The target is the DUF4873 domain-containing protein.

Target sequence: MSYDGPALIGATPVRLRLAGRWEPIDGRYHWGGRVAPDPAIAQLVRAGRRDVRVTIADRSAPARLAEVDPWGGVRITGVGTPPWPAEEEDDDGAGSP

Starting minibinder sequence: MKYTKEELKAILKETYDLIFDVAEKHGIYFDGDSGSPYFSFEYYNKLTVNGKTYTFTELYKIIENGDDLDIEFEAIVSALYPRKDVLLRMLQ

A model of the two together, with the target as the first chain:
Amino acid sequence: MSYDGPALIGATPVRLRLAGRWEPIDGRYHWGGRVAPDPAIAQLVRAGRRDVRVTIADRSAPARLAEVDPWGGVRITGVGTPPWPAEEEDDDGAGSP
Amino acid sequence: MKYTKEELKAILKETYDLIFDVAEKHGIYFDGDSGSPYFSFEYYNKLTVNGKTYTFTELYKIIENGDDLDIEFEAIVSALYPRKDVLLRMLQ
């Protein structure tokens, strides 16, 4: 599962590239990726803020920010239901014309 | 000597960006909390150069600060291209 698009971290608009999967060893979904370079997010990380909420559309999930990389981006991770819509599995698929 | 700082930074960034391209393509991303070694940012964000392990951030600083690091630039490149090659193969 992956997502590349707009999001909010708190109230700050950002672009995220995210991926994730079910992890067998702990039985939980792990997801993460990178926040595109954003001075406000970099400042939050440098000030010590690590726990944030990510909102994509009307879904929200807790996440954790890592250190700012040399190109201004920030790695972001989460565990549990991801903030982007998961593809709903079709039970018959034959419904489409 | 053979590589400018700008060239090394570009290769470093390109290789770093591939880590995220691989995670996106395969729909997987691990941080070290799960204990799974299958794909790990912490593993791929580190290189061993002359027997020492550096993060990409540390390598960036070495490249920025080094004027007479011809051997170190060559050593960095020698570690970096195989990592880039592995990541590119994972995208196939």

All structures and outcomes here are computed predictions, and none has been checked by experiment.

## Variant 1: Leu12Arg

Leu12Arg replaces a leucine in the binder's first helix that rests against target Trp71. Here the substitution sharply lowers predicted binding. The variant has no reliable modelled position on the target, probably because a charged side chain is a poor substitute for leucine against the indole ring. The starting design remains the incumbent.

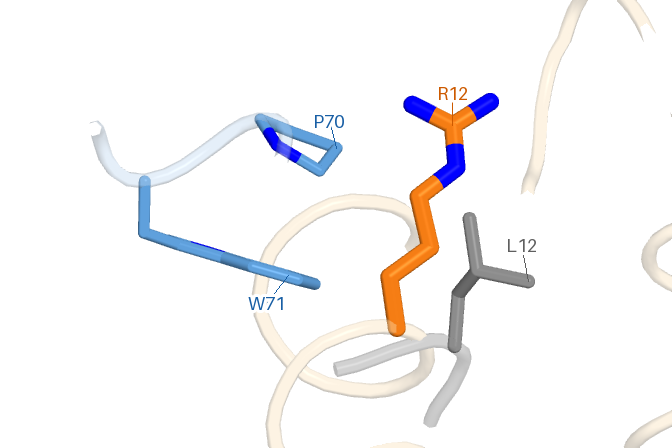
Leu12Arg beside target Pro70 and Trp71, with the old side chain gray, the new one orange and target residues blue. Only one of the repeated predictions is pictured each time, with dashes for its possible hydrogen bonds; the text counts only contacts that most of the models share.

## Variant 2: Tyr16Asn and Phe41Glu

Binder Tyr16, in helix 1, hydrogen-bonds to target Asp69 and lies against Trp71, while binder Phe41, in helix 2, meets target Arg75. Should Tyr16Asn and Phe41Glu be made, recognition of the target is expected to deteriorate.

Asn16 keeps only the Trp71 contact, Glu41 finds no lasting partner, and binder Thr57 leaves target Pro70. Lost aromatic surface is a likely cause, though the two effects cannot be separated. Neither substitution is kept.

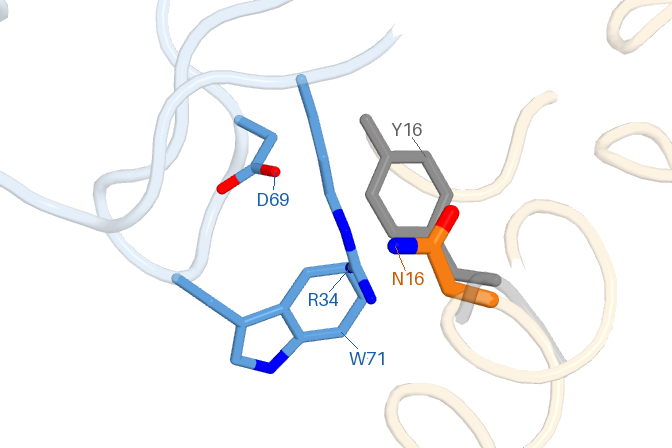
Tyr16Asn with target Arg34, Asp69 and Trp71.

## Variant 3: Asp68Ile

Asp68Ile alters a binder loop residue with no sustained target contact. The substitution is about neutral with respect to predicted affinity. Isoleucine does not engage the target either, which may explain why exchanging a charge for a hydrocarbon matters so little. The incumbent keeps Asp68.

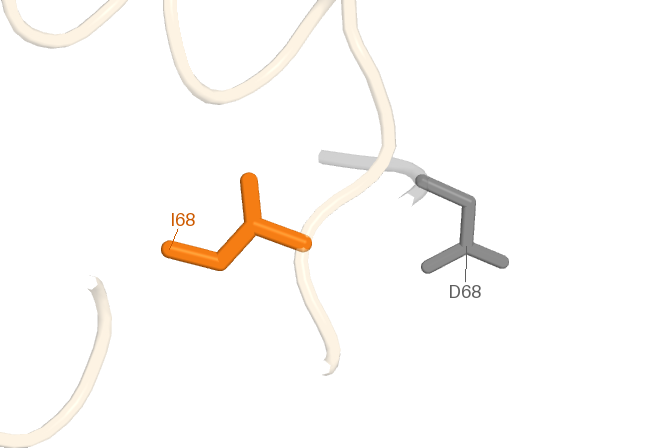
Asp68Ile, with no target residue near enough to draw.

## Variant 4: Lys13Val

Binder Lys13, in helix 1, lies along target Trp71. Relative to the incumbent, Lys13Val makes the design a far poorer predicted binder, and no dependable bound arrangement emerges. Lysine's long methylene chain may cover the ring in a way that short, branched valine cannot, and valine is also less suited to helices. Lys13 stays.

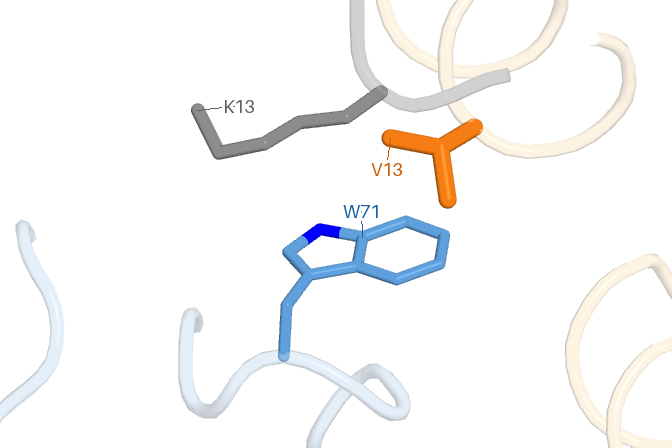
Lys13Val next to target Trp71.

## Variant 5: Lys13Leu and Gly27Leu

Binder Lys13 contacts target Trp71, and the binder's loop residue Gly27 grazes target Met1, Ala19, Gly20 and Arg21. As long as Lys13Leu and Gly27Leu are included, the binder is predicted to underperform the incumbent by a wide margin.

Leu13 still reaches Trp71, and Leu27 only brushes Ala19. These small changes do not explain the loss. The loop may need glycine's backbone freedom, or position 13 may need more than a nonpolar contact. Both substitutions are dropped.

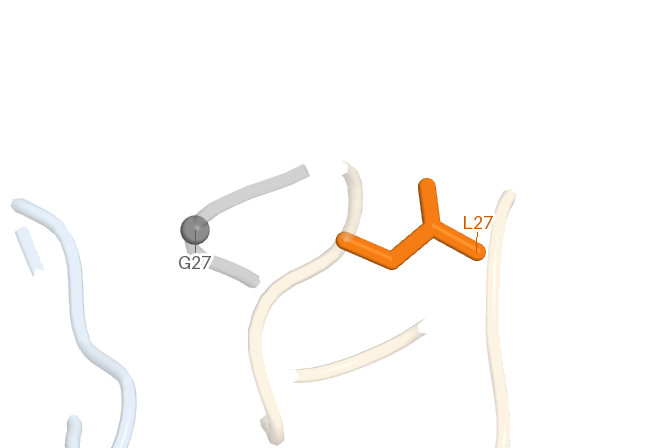
Gly27Leu, with the old binder overlaid on the new pose and no target residue near enough to draw.

## Variant 6: Phe30Glu and Glu58Gln

Binder Phe30 sits in a loop against target Arg21 and Glu23, while binder Glu58, in helix 3, has no regular target partner. Here Phe30Glu and Glu58Gln together raise predicted binding, and the variant becomes the incumbent.

Glu30 now touches target Thr77 in place of binder Asp31, and binder Tyr29 gains a backbone hydrogen bond to target Arg75. Binder Phe20 trades target Gly33 for Arg75, and binder Glu24 meets target Ala19 while escaping the like charge of target Asp4. The loop plausibly seats better on the target's arginine-rich strands, but neither substitution can be credited alone.

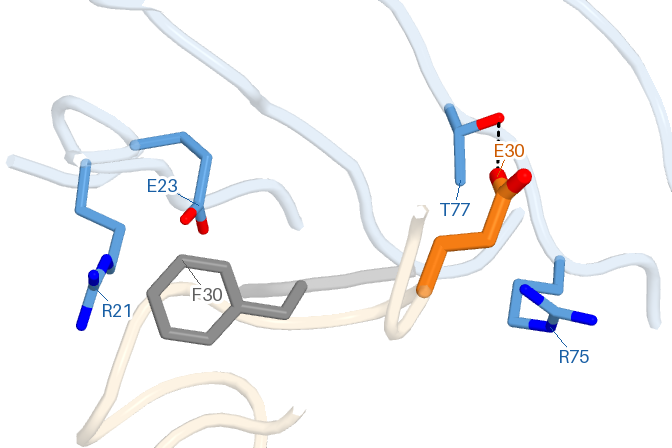
Phe30Glu among target Arg21, Glu23, Arg75 and Thr77.

## Variant 7: Phe41Glu and Glu42Ala

In the binder's second helix, Phe41 leans on target Arg75, while neighboring Glu42 makes no persistent target contact. Should Phe41Glu and Glu42Ala be made, modelled recognition will deteriorate greatly.

Glu41 forms a salt bridge with Arg75, but the binder shifts, and its Tyr29 loses both target Gly33 and the backbone hydrogen bond to Arg75. A new ion pair apparently cannot compensate for disturbing the loop. The incumbent stands.

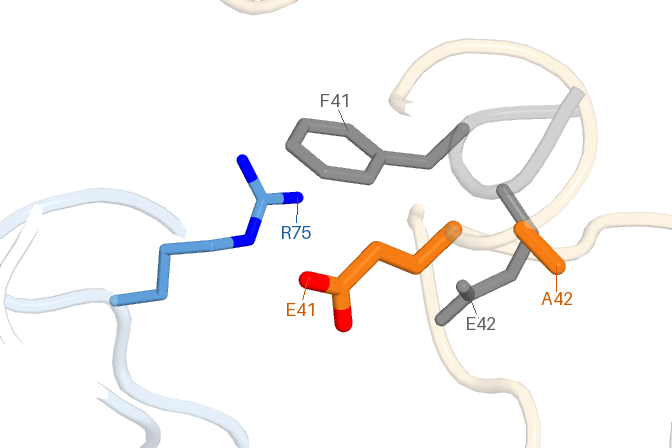
Phe41Glu and Glu42Ala with target Arg75.

## Variant 8: Lys13Gly and Phe41Leu

Binder Lys13 and Phe41 contact target Trp71 and Arg75, respectively. The Lys13Gly and Phe41Leu substitutions strongly reduce predicted affinity and are not kept.

Both new residues only skim those partners. Binder Phe56 reaches Trp71 and binder Tyr29 exchanges target Gly33 for His30 and Trp31, while binder Glu24 and Ile28 lose target Ala19 and Arg21. The smaller residues probably leave both sites poorly covered, and glycine may also loosen the helix.

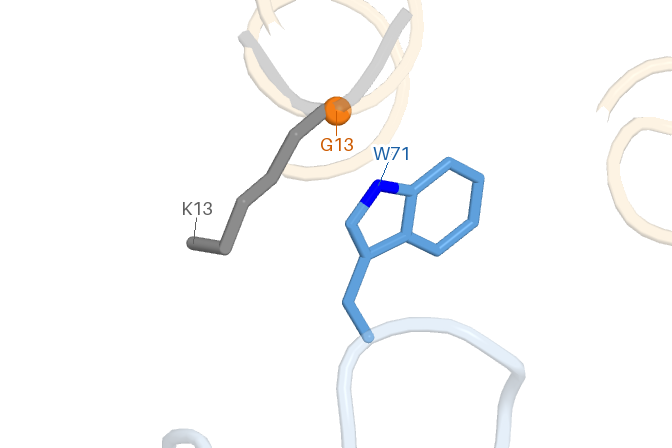
Lys13Gly near target Trp71, with the old binder overlaid on the new pose.

## Variant 9: Asp17Lys and Tyr60Phe

Binder Asp17, in helix 1, forms a salt bridge with target Arg34, and binder Tyr60, in helix 3, covers target Pro70 and Trp71. Relative to the incumbent, Asp17Lys with Tyr60Phe gives a much poorer predicted binder.

Phe60 preserves both contacts, whereas Lys17 has no stable partner. Reversing a charge that faces arginine is the likelier cause, although a role for the tyrosine hydroxyl cannot be excluded. The pair is discarded.

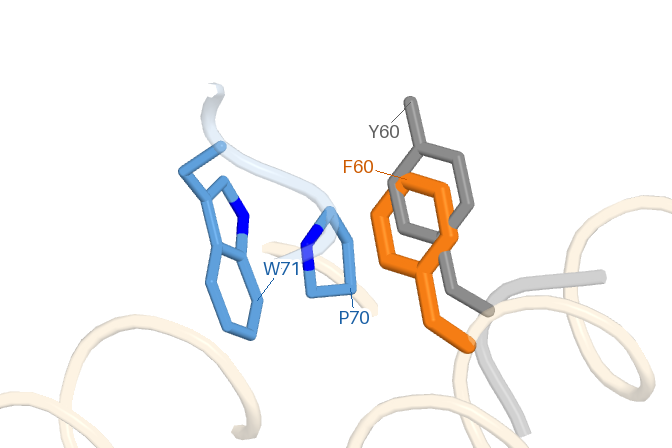
Tyr60Phe against target Pro70 and Trp71.

## Variant 10: Lys9Gln and Tyr29Arg

Binder Lys9, in helix 1, lightly touches target Trp71. Binder Tyr29 lies over target Ala19, Gly32 and Gly33 and makes the backbone hydrogen bond to Arg75. As long as Lys9Gln and Tyr29Arg are included, the binder is expected to fall far behind the incumbent.

Gln9 keeps the light contact, but Arg29 merely grazes target Arg21 and Glu23. The binder shifts: its Phe20 loses target Arg75, and its Glu24 leaves target Ala19 and again approaches Asp4. Arginine seems ill suited to the flat glycine patch. Neither substitution is retained.

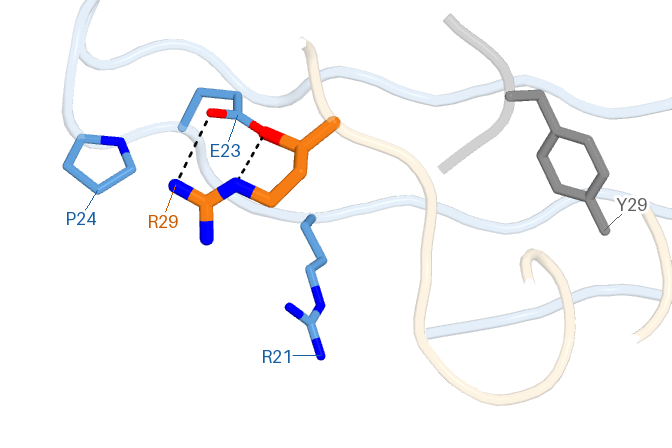
Tyr29Arg with target Arg21, Glu23 and Pro24, the old binder overlaid on the new pose.

## Variant 11: Leu12Lys

Leu12Lys replaces the binder leucine that sits against target Trp71. Here the substitution lowers computed binding steeply, so Leu12 stays. As with arginine, the binder cannot be placed with confidence, suggesting that this site needs a nonpolar side chain and tolerates positive charge poorly.

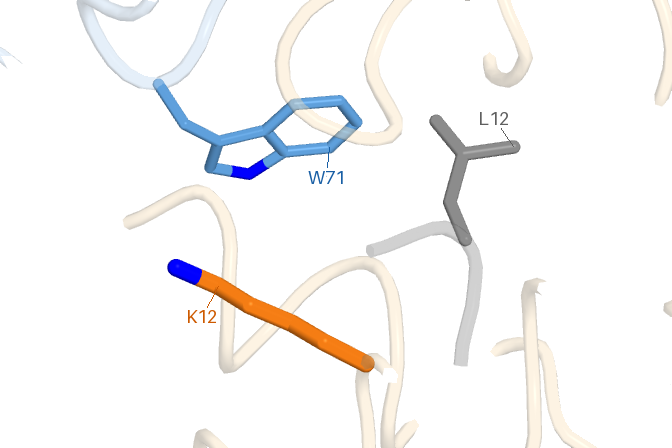
Leu12Lys beside target Trp71, with the variant overlaid on the earlier design's pose.

## Variant 12: Leu69Lys

Binder Leu69 is a loop residue without a lasting target contact. Should Leu69Lys be made, recognition of the target is predicted to improve, and this variant becomes the incumbent. Lys69 also has no regular partner, so its contacts do not explain the gain. Lysine may simply suit the loop better if it faces solvent.

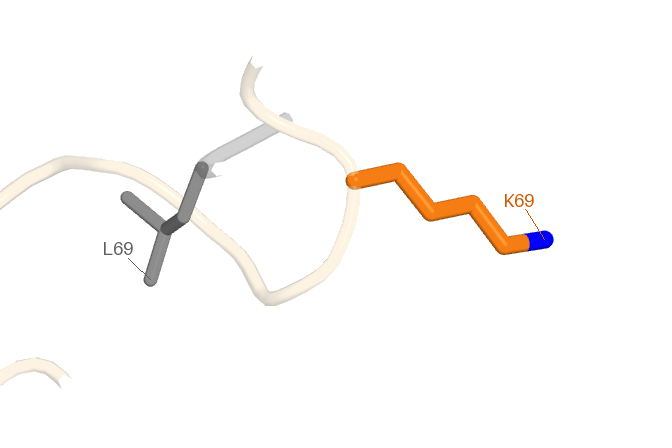
Leu69Lys, with the old binder overlaid on the new pose and no target residue within drawing range.

## Variant 13: Tyr29Phe

Tyr29Phe removes the hydroxyl from the binder ring covering target Ala19, Gly32 and Gly33. The substitution is essentially neutral for predicted affinity. Phe29 keeps those contacts and the backbone hydrogen bond to target Arg75, which suggests that the ring does the work. The incumbent retains tyrosine.

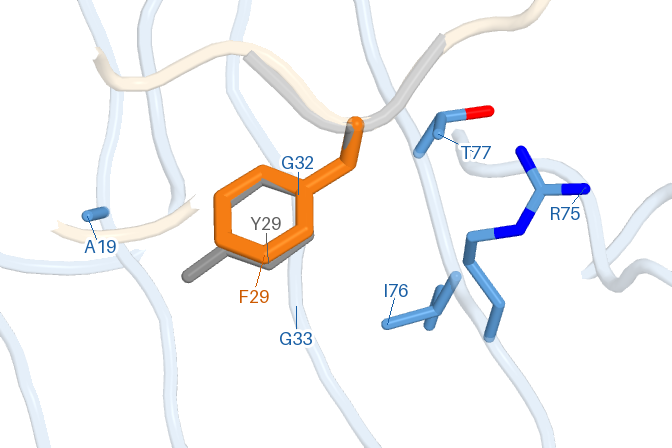
Tyr29Phe with target Ala19, Gly32, Gly33 and Arg75.

## Variant 14: Tyr29Phe and Val86Phe

Binder Tyr29 covers the target's glycine patch, while binder Val86, in helix 4, does not engage the target. Relative to the incumbent, Tyr29Phe with Val86Phe makes a far poorer binder in the model and is set aside.

Phe29 holds target Gly32 and Gly33 but loses Ala19 and the Arg75 hydrogen bond. Binder Tyr16 and Asp17 lose target Arg34, and binder Glu30 loses target Thr77, although binder Phe20 and Glu24 gain target Gly33 and Ser2. Since Tyr29Phe alone is neutral, Val86Phe is implicated. Phe86 makes no sustained target contact, so its bulk may distort the binder's own fold.

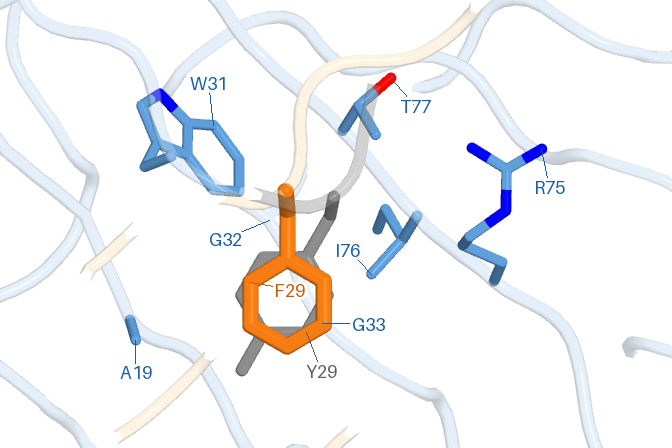
Tyr29Phe with target Ala19, Trp31, Gly32, Gly33 and Arg75.

## Variant 15: Tyr29Leu

Tyr29Leu puts an aliphatic side chain in place of the binder ring on target Ala19, Gly32 and Gly33. As long as it is included, the binder is predicted to trail the incumbent badly.

Leu29 only brushes target Arg75. Binder Phe20 slips from Arg75 to Gly33, binder Asp17 loses its salt bridge to target Arg34, and binder Glu30 loses a hydrogen bond to target His30. Hydrophobicity alone seems insufficient, probably because glycines expose backbone that a flat ring covers best. Tyr29 stays.

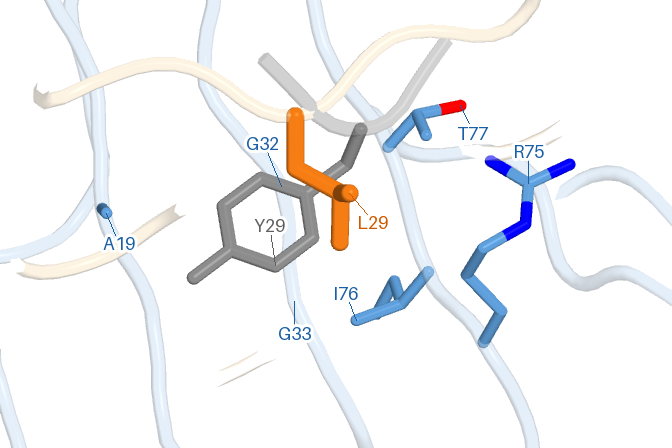
Tyr29Leu with target Ala19, Gly32, Gly33 and Arg75.

## Variant 16: Phe20Glu

Binder Phe20, in helix 1, rests against target Arg34 and Arg75. Here Phe20Glu greatly lowers predicted binding and is not adopted.

Glu20 forms a salt bridge with Arg34 but gives up Arg75. Binder Glu30 loses target His30 and Thr77, and binder Asp31 loses a salt bridge to Arg75. A ring spanning both arginines appears to support the neighboring loop better than a charge paired with one.

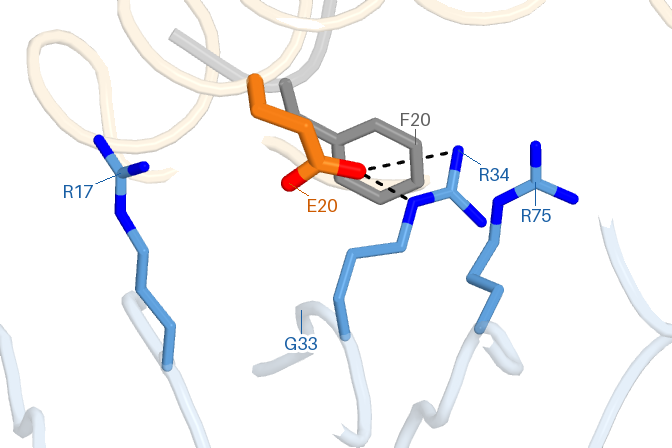
Phe20Glu among target Arg17, Gly33, Arg34 and Arg75.

## The final design and what the target wants

The best design is variant 12, which carries Phe30Glu, Glu58Gln and Leu69Lys. It is predicted to bind far better than the starting design, with a confidently modelled interface.

Final sequence: MKYTKEELKAILKETYDLIFDVAEKHGIYEDGDSGSPYFSFEYYNKLTVNGKTYTFTQLYKIIENGDDKDIEFEAIVSALYPRKDVLLRMLQ

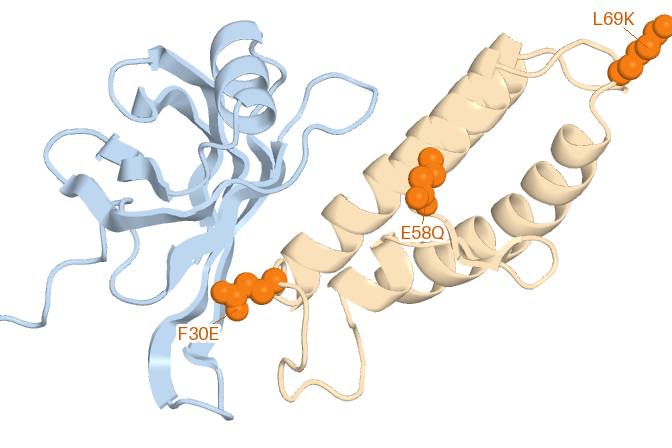
The final complex, with the target pale blue, the binder pale orange and side chains that differ from the start as orange spheres.

Around target Pro70 and Trp71, the predictions favor nonpolar contact from binder Leu12, the long chain of Lys13, Thr57 and the rings of Tyr16 and Tyr60. Over target Ala19, Gly32 and Gly33, they favor a flat ring at binder position 29, either tyrosine or phenylalanine.

The target's arginines appear to want both rings and acids, each in its place. Binder Phe20 lies against target Arg34 and Arg75, and binder Phe41 also meets Arg75. Salt bridges join binder Asp17 to target Arg34, binder Asp21 and Glu24 to target Arg17, and binder Asp31 to target Arg75. Binder Glu30 adds a hydrogen bond to target His30.

The predictions argue against positive charge at binder position 12, valine at 13, glutamate at 20 and leucine at 29. Paired substitutions also caution against shrinking Tyr16, reversing the charge of Asp17, replacing Gly27 or Phe41, placing arginine at 29 and adding bulk at 86. Both variants that trade a ring for a salt bridge at the same position are predicted to bind much worse, so the existing aromatic contacts are worth preserving.